# Substitutions in a three-helix minibinder against an Actinoplanes effector-binding domain

The site poses a mixed chemical problem. Much of it is greasy, built from phenylalanine, leucine, methionine and proline side chains, yet acidic residues and exposed backbone groups are scattered through it. A binder must cover the apolar surface without burying charge that has no partner.

The target is an effector-binding domain-containing protein from Actinoplanes; the sequence shown may be one domain of it. The binder is a 77-residue minibinder. Structures and outcomes alike come from a structure prediction model, and no binding has been measured.

Target sequence: MEPTIVQCAEQPYVGRRESITMIEFARVADHLPTMFSGLAQRGVHVTGAPFFRYRMIDMAAEMVVEAGIPVAGPVQVEPPLFVDKLPAGRYATVTHVGHPDGLMAVTARLLDWAQRKGLAWDMTPTPTGERWSARLEILMTNPAEQPDMHKWETVLLFKLAD

Starting binder sequence: MSSRFRRELEELEEQLERLLERYPNEDTREMLRRLRDYRENGEDTDDETDEEAIMFFGYHLKYLIYMYSWIDEYLRR

Predicted structure:
Amino acid sequence: MEPTIVQCAEQPYVGRRESITMIEFARVADHLPTMFSGLAQRGVHVTGAPFFRYRMIDMAAEMVVEAGIPVAGPVQVEPPLFVDKLPAGRYATVTHVGHPDGLMAVTARLLDWAQRKGLAWDMTPTPTGERWSARLEILMTNPAEQPDMHKWETVLLFKLAD
Amino acid sequence: MSSRFRRELEELEEQLERLLERYPNEDTREMLRRLRDYRENGEDTDDETDEEAIMFFGYHLKYLIYMYSWIDEYLRR
């Protein structure tokens, strides 16, 4: 799939945040099914696919990663859950259809594509890493309904500088 | 390979082994084989190569855990 630029509206979501090392990604992945089930049981209107949001990318220290579920509007949640918003604005996006073991390569190609286009990310360098306004992996496929990972659809959605 | 990266790969291997024990499946078996092969052949790898490998295995393990967490949640209900 070819990358594109899209304009997105502000998007409320229910999140759960973890500070992890690169060997602890499992700790953030475990949250999405129970978060989804809990919101559904409360009758909260879910408006899209679940996602991971990368707030801090740091290979030498801890990464800050959120598990997120988009919702229609303000909801009441209890810690460790929180409510936040994805910022409105322009995003670079690409869809990967296939096994997730290809996603690191797709990410690298999206980053390279934006660089070749002279686009700037809404990202602030830190001494050991990068703080991103919104860098998402959106999980379009429900694994319980489609366990064949070669048929999964994953959307990368990275906020551009305004 | 530094002792830090060797320890991190061992921890990832243990996570894959636990996942495979709970959810026998070919995707996890293949990832475990690839990780074991990397460890067996990586005694003279540099830090940049090892860091990339750890990121690859950790990142992919995220999606395996995501998959089986959903399947487990649906089976409990």

In the starting model, the binder's helix 3 makes most of the contacts. Helix 1 rests on the target's Ile23, and helix 2 reaches Asp101 and Met149. Each design below is compared with the running best, which at first is this starting sequence.

## 1. Positions 62, 66, 67 and 71

This design combines lysine 62 to isoleucine, tyrosine 66 to phenylalanine, methionine 67 to isoleucine and isoleucine 71 to phenylalanine. It is strongly disfavored by the calculation, and the running best stays. The binder's Lys62 had packed on the target's Phe25 and Phe52, hydrogen-bonded to Tyr54 and formed a salt bridge with Glu137. The new model settles on no reliable placement, so no new contacts can be read. Isoleucine cannot pair with Glu137, which may contribute, but the four changes are not separated.

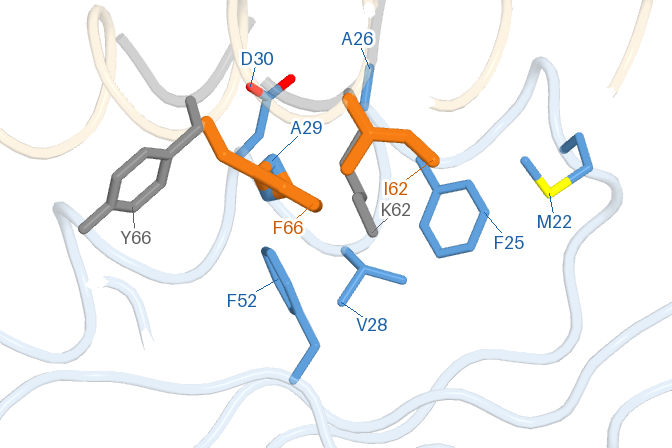
Old side chains are gray, new ones orange and target residues blue: tyrosine 66 to phenylalanine and lysine 62 to isoleucine, near Phe25, Ala29 and Phe52. Throughout, dashed lines are the polar contacts of just the one model drawn; the description keeps to bonds found in a majority of the models.

## 2. Positions 11, 67 and 69

Here glutamate 11 becomes aspartate, methionine 67 becomes lysine and serine 69 becomes arginine. The calculation favors the set, which becomes the running best. Lys67 keeps methionine's packing on the target's Pro143, Pro147, Met149 and Trp152, and adds a hydrogen bond to the backbone of Pro147. Arg69 leaves Pro33 for a salt bridge with Asp30. Asp11 still packs on Ile23. The likely gain is polar pairing added at little apolar cost, though the share of each substitution is unknown.

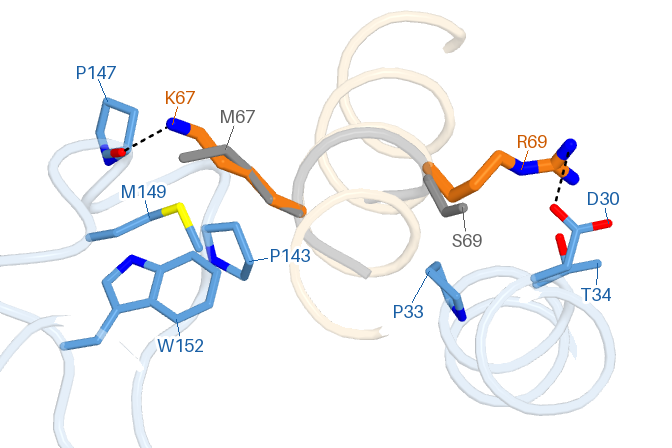
Methionine 67 to lysine and serine 69 to arginine, with the target's Asp30, Pro143, Pro147, Met149 and Trp152.

## 3. Positions 55, 62 and 70

The substitutions are methionine 55 to phenylalanine, lysine 62 to tryptophan and tryptophan 70 to tyrosine. Together they are strongly disfavored, and none is carried forward. Trp62 still packs on the target's Phe25 and Phe52 and adds Ala29, but loses the links to Tyr54 and Glu137. Tyr70 retains packing on Asn142 and Pro143 while giving up Pro33, Phe36, Pro50 and the hydrogen bond to Asn142. Phe55 trades Met59 for Phe25. Extra aromatic surface at 62 probably does not repay the lost charge pairing.

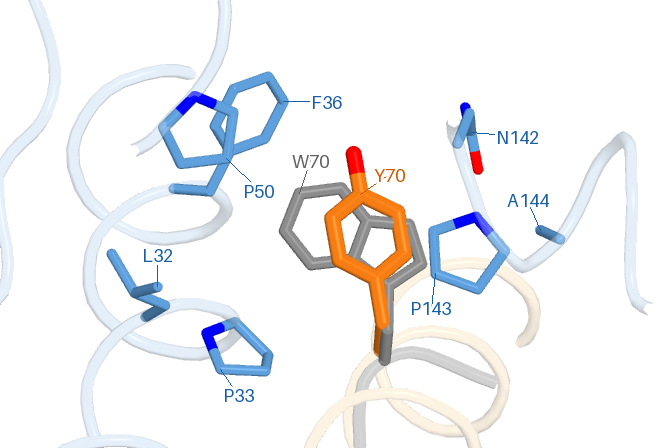
Tryptophan 70 to tyrosine, beside the target's Pro33, Phe36, Pro50, Asn142 and Pro143.

## 4. Positions 8, 11 and 59

Glutamate 8 to lysine, aspartate 11 to valine and tyrosine 59 to valine are tried together. The calculation is essentially indifferent, and the running best is retained. Lys8 and Val11 both still pack on the target's Ile23. Val59 loses all steady contact, where Tyr59 had packed on Leu103 and Met104 and hydrogen-bonded to Glu137. The binder's Lys62 still pairs with Glu137, which may soften that loss.

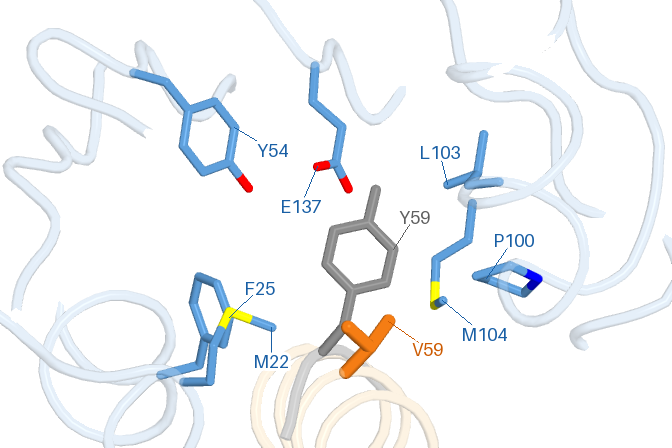
Tyrosine 59 to valine, with the target's Leu103, Met104 and Glu137 nearby.

## 5. Positions 12, 56 and 67

This set is leucine 12 to glutamate, phenylalanine 56 to tyrosine and lysine 67 to leucine. It is strongly disfavored, leaving the running best unchanged, and the binder's placement becomes unreliable. Before, Leu12 packed on the target's Ile23, Phe56 on Asp101 and Met104, and Lys67 combined apolar packing with its bond to the Pro147 backbone. A charged Glu12 is a poor match for Ile23, a plausible but unisolated cause.

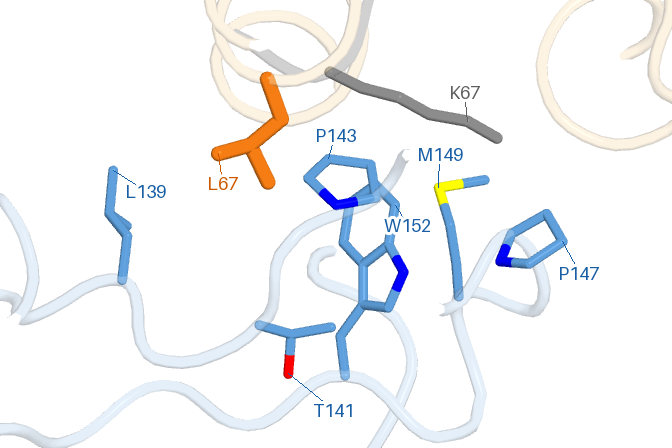
Lysine 67 to leucine, near the target's Pro143, Pro147, Met149 and Trp152.

## 6. Positions 56, 70 and 71

Phenylalanine 56 to arginine, tryptophan 70 to valine and isoleucine 71 to phenylalanine make up this design. The calculation disfavors it, and the running best stands. Val70 reaches only the target's Pro33 and Pro143, losing Phe36, Pro50 and Asn142. Arg56 is left with a marginal touch on Met104, and Phe71 moves from Pro143 to Ala144. Valine is probably too small to fill tryptophan's place, though the other changes may also matter.

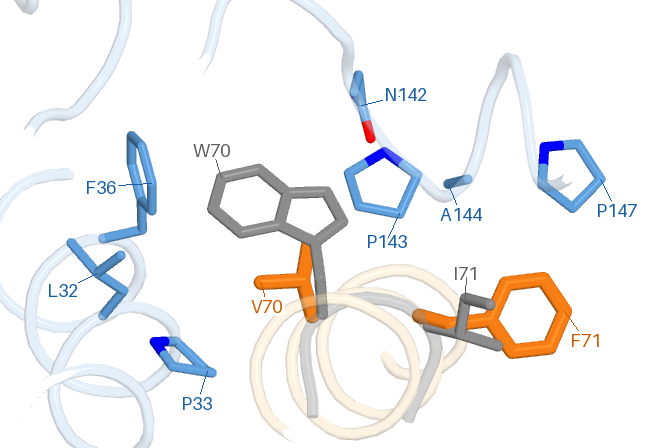
Tryptophan 70 to valine and isoleucine 71 to phenylalanine, around the target's Pro33, Phe36, Asn142, Pro143 and Ala144.

## 7. Positions 34, 62 and 63

The changes are arginine 34 to lysine, lysine 62 to tyrosine and tyrosine 63 to leucine. Strongly disfavored by the calculation, they are not kept. Tyr62 packs well on the target's Phe25, Ala26, Ala29 and Phe52 but drops the bonds to Tyr54 and Glu137. Leu63 keeps Pro100 alone, losing Leu103, Leu139 and its own hydrogen bond to Glu137. Lys34 loses an already marginal contact with Asp101. The weakened polar pairing at Glu137 is a likely factor.

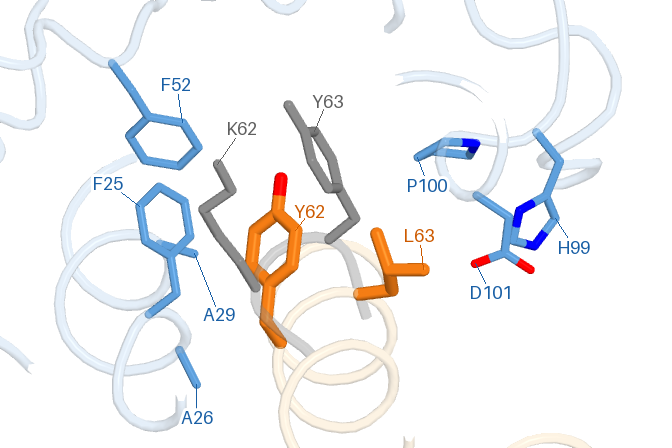
Lysine 62 to tyrosine and tyrosine 63 to leucine, with the target's Phe25, Ala29, Phe52 and Pro100.

## 8. Positions 55, 59, 67 and 69

Methionine 55 to tyrosine, tyrosine 59 to methionine, lysine 67 to isoleucine and arginine 69 to asparagine are combined. The result is strongly disfavored, so the running best remains. Tyr55 keeps its predecessor's contacts and adds the target's Phe25. Met59, however, touches only Phe25, and Ile67 loses Pro147 and Met149. Asn69 hydrogen-bonds to Asp30 without a salt bridge. Loss of positive charge at 67 and 69 may explain part of the drop.

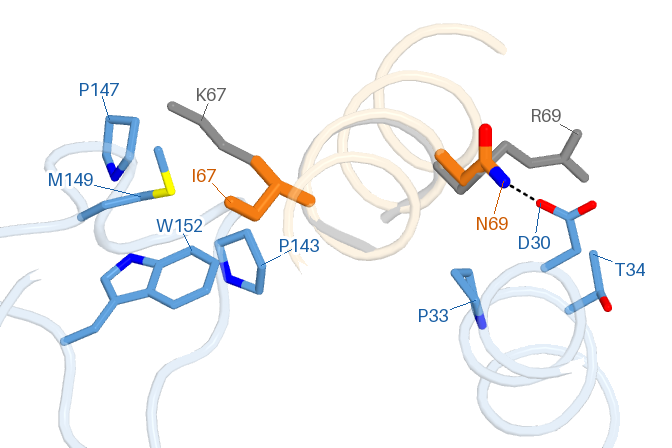
Lysine 67 to isoleucine and arginine 69 to asparagine, near the target's Asp30, Pro143, Pro147 and Met149.

## 9. Positions 11, 67 and 69

Aspartate 11 goes to glutamate, lysine 67 to glutamine and arginine 69 to glutamine. This too is strongly disfavored, and the running best is unchanged. Glu11 still packs on the target's Ile23. Gln67 keeps the bond to the Pro147 backbone and most of its packing; Gln69 still packs on and hydrogen-bonds to Asp30. What disappears is the salt bridge to Asp30. That loss fits the direction of the result, but the contacts do not explain its size.

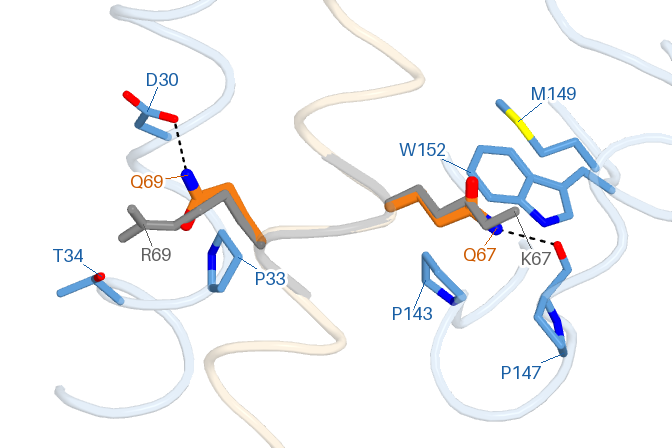
Lysine 67 to glutamine and arginine 69 to glutamine, with the target's Asp30, Pro143, Pro147 and Trp152.

## 10. Positions 8, 59, 66 and 74

This design carries glutamate 8 to glutamine, tyrosine 59 to lysine, tyrosine 66 to phenylalanine and tyrosine 74 to phenylalanine. It is favored by the calculation and becomes the running best. Lys59 exchanges the target's Leu103 and Met104 for Phe25 and Tyr54, and forms a salt bridge with Glu137. Phe66 keeps all of tyrosine's packing and adds Pro50. Phe74 moves from Ala144 to Pro33, Phe36 and Ser37, while Gln8 stays on Ile23. A second lysine near Glu137 probably helps, but its effect is not isolated.

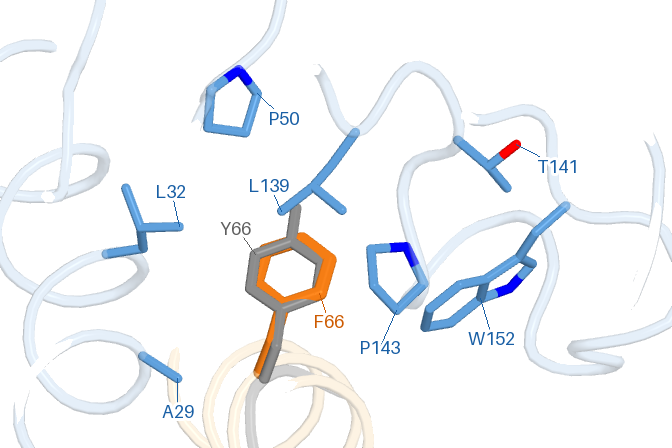
Tyrosine 66 to phenylalanine, among the target's Leu32, Pro50, Leu139, Pro143 and Trp152.

## 11. Positions 11, 62, 70 and 74

The substitutions are aspartate 11 to tryptophan, lysine 62 to arginine, tryptophan 70 to valine and phenylalanine 74 to tyrosine. They are strongly disfavored together, and the running best holds. The whole binder shifts. Trp11 packs on the target's Arg27 instead of Ile23, and Val70 again keeps only Pro33 and Pro143. Arg62 preserves the links to Tyr54 and Glu137 but loses Phe52; Tyr74 returns to Ala144. Bulky Trp11 may help displace helix 1, though the shift has no single proven source.

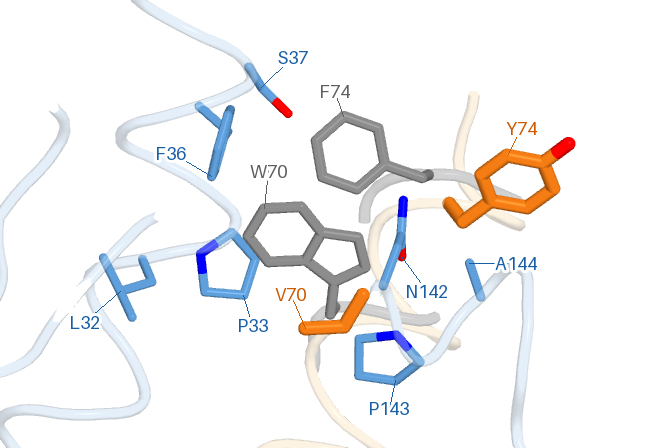
Tryptophan 70 to valine and phenylalanine 74 to tyrosine, near the target's Pro33, Phe36, Asn142 and Ala144.

## 12. Positions 12, 58 and 62

Leucine 12 to aspartate, glycine 58 to alanine and lysine 62 to tyrosine are introduced. The calculation strongly disfavors them, finds no dependable placement, and leaves the running best in force. Leu12 had packed on the target's Ile23, Gly58 had only grazed Met22 and Phe25, and Lys62 had bridged to Glu137. An acid facing Ile23 is again a plausible problem, but the set cannot be untangled.

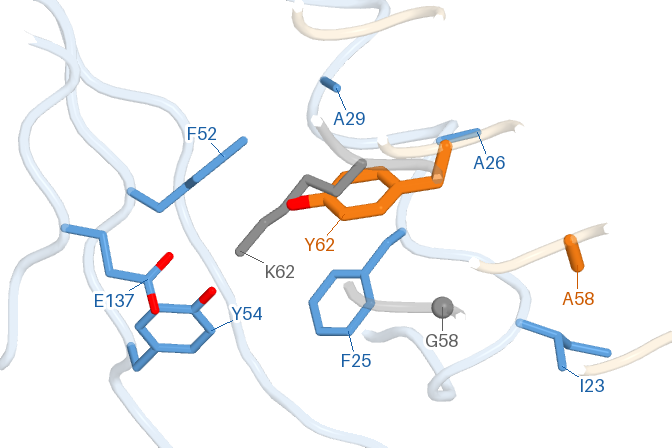
Lysine 62 to tyrosine and glycine 58 to alanine, with the target's Phe25, Phe52, Tyr54 and Glu137.

## 13. Positions 27, 67 and 73

Here aspartate 27 becomes valine, lysine 67 becomes glutamate and glutamate 73 becomes proline. The set is strongly disfavored and is set aside; the predicted complex is no longer reliable. Glu73 had packed on the target's Pro33, Thr34 and Ser37, with a hydrogen bond to Ser37. Lys67 had held the Pro147 backbone. Proline generally fits poorly within a helix, so Pro73 may contribute, without being shown to be the cause.

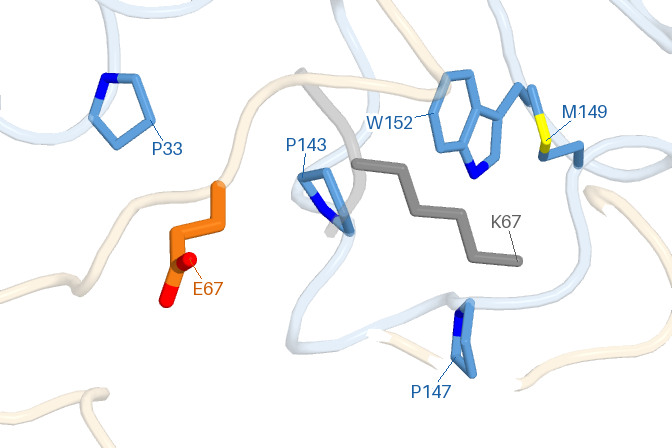
Lysine 67 to glutamate, laid onto the earlier design's pose, near the target's Pro143, Pro147, Met149 and Trp152.

## 14. Positions 8, 15 and 34

This design has glutamine 8 to threonine, glutamine 15 to valine and arginine 34 to alanine. It is disfavored, and the running best stays. Thr8 barely reaches the target's Ile23. Val15 loses the hydrogen bond to the Ile23 backbone, and Ala34 loses the salt bridge with Asp101. The shorter or apolar replacements cannot make these polar links, a reasonable explanation for the set as a whole.

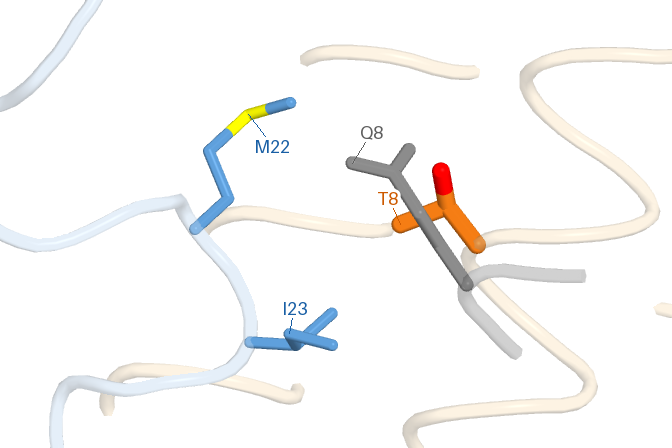
Glutamine 8 to threonine, beside the target's Met22 and Ile23.

## 15. Positions 51, 59, 62 and 70

Glutamate 51 to lysine, lysine 59 to glutamate, lysine 62 to leucine and tryptophan 70 to tyrosine are tested together. The calculation strongly disfavors the group, and nothing is carried forward. Glu59 now sits near the target's Glu137, and Leu62, though packed on Phe25, Ala29 and Phe52, offers no compensating charge. Tyr70 loses Leu32, Phe36, Pro50 and the bond to Asn142. Repulsion between like charges at Glu137 is a likely contributor.

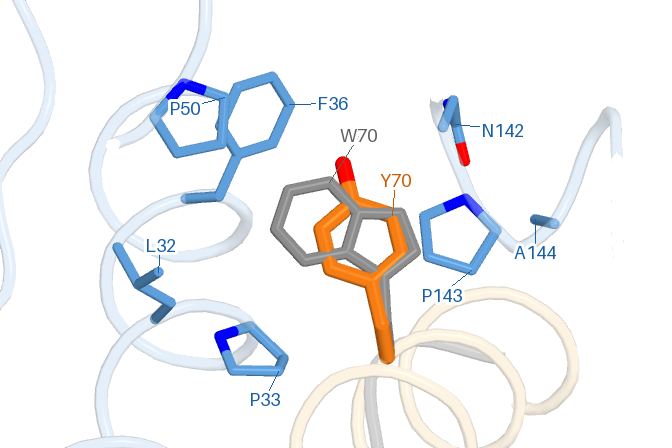
Tryptophan 70 to tyrosine, with the target's Leu32, Phe36, Pro50, Asn142 and Pro143.

## 16. Positions 55, 62 and 64

The edits are methionine 55 to leucine, lysine 62 to methionine and leucine 64 to valine. Favored by the calculation, this design becomes the running best. Met62 packs on the target's Phe25, Val28 and Phe52 but gives up Tyr54 and Glu137. The binder's Lys59 still pairs with Glu137 and gains a hydrogen bond to Tyr54, which probably makes an apolar residue at 62 affordable. Leu55 keeps Phe25, Met59 and Met104, and Val64 stays on Met149. One cost is the lost salt bridge between Arg34 and Asp101.

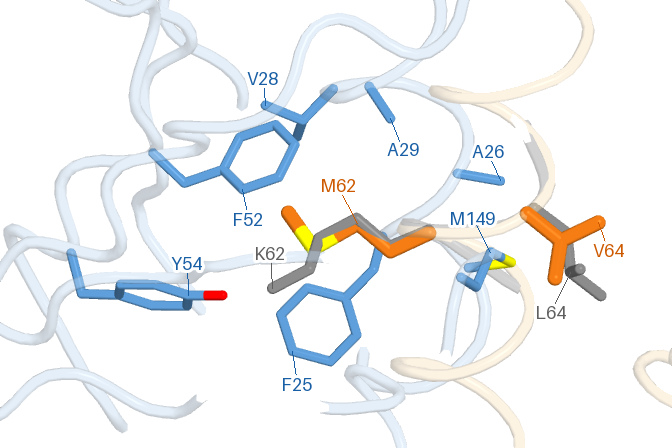
Lysine 62 to methionine and leucine 64 to valine, near the target's Phe25, Val28, Phe52, Tyr54 and Met149.

## 17. Positions 11, 31, 37 and 50

Aspartate 11 to glutamate, methionine 31 to alanine, aspartate 37 to arginine and aspartate 50 to serine complete this set. The calculation sees about an even match, and the running best is kept. Glu11 still packs on the target's Ile23. Met31 had only a marginal contact with Asp101, and positions 37 and 50 touch nothing before or after. Small changes in contact are consistent with the small effect.

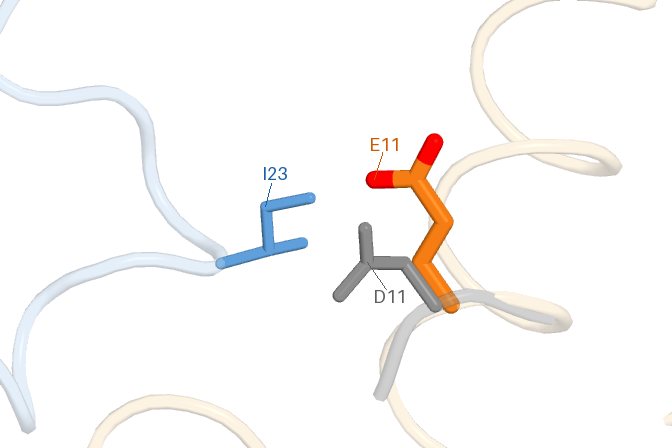
Aspartate 11 to glutamate, beside the target's Ile23.

## The overall best and what the target wants

The overall best is the sixteenth design, strongly favored over the starting sequence.

Final binder sequence: MSSRFRRQLEDLEEQLERLLERYPNEDTREMLRRLRDYRENGEDTDDETDEEAILFFGKHLMYVIFKYRWIDEFLRR

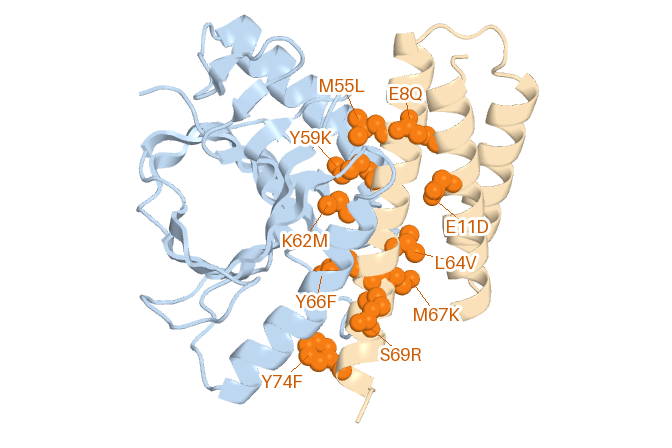
The whole final complex, with the target pale blue, the binder pale orange and side chains that differ from the start shown as orange spheres.

The predictions favor a binder whose third helix carries the interface. Near the target's Glu137 and Tyr54, they favor a lysine at 59 or 62; with Lys59 present, methionine at 62 can serve the greasy patch of Phe25 and Phe52. Glutamate at 59 is best avoided. Tyr63 also bonds to Glu137, and its one replacement, leucine, belongs to a strongly disfavored set.

Position 67 suits a long side chain that packs on Pro143 and Trp152 while bonding to the Pro147 backbone. Lysine does both; isoleucine, leucine, glutamine and glutamate appear only in disfavored sets. Arginine at 69 suits Asp30 better than the neutral asparagine or glutamine, as far as grouped changes can tell.

Tryptophan at 70 spans Pro33, Phe36 and Pro50 and bonds to Asn142. Every set replacing it with tyrosine or valine is disfavored. Phenylalanine at 66 and 74 matches apolar surroundings, though the evidence is shared with other changes.

On helix 1, keep an apolar residue at 12 against Ile23, since both sets with an acid there lose a reliable placement. Position 11 appears tolerant of small or acidic residues, but tryptophan accompanies a shifted pose. Gln15 is worth keeping for its bond to the Ile23 backbone. Because nearly all these substitutions were tested in groups, each preference is a guide for further single changes, not a settled rule.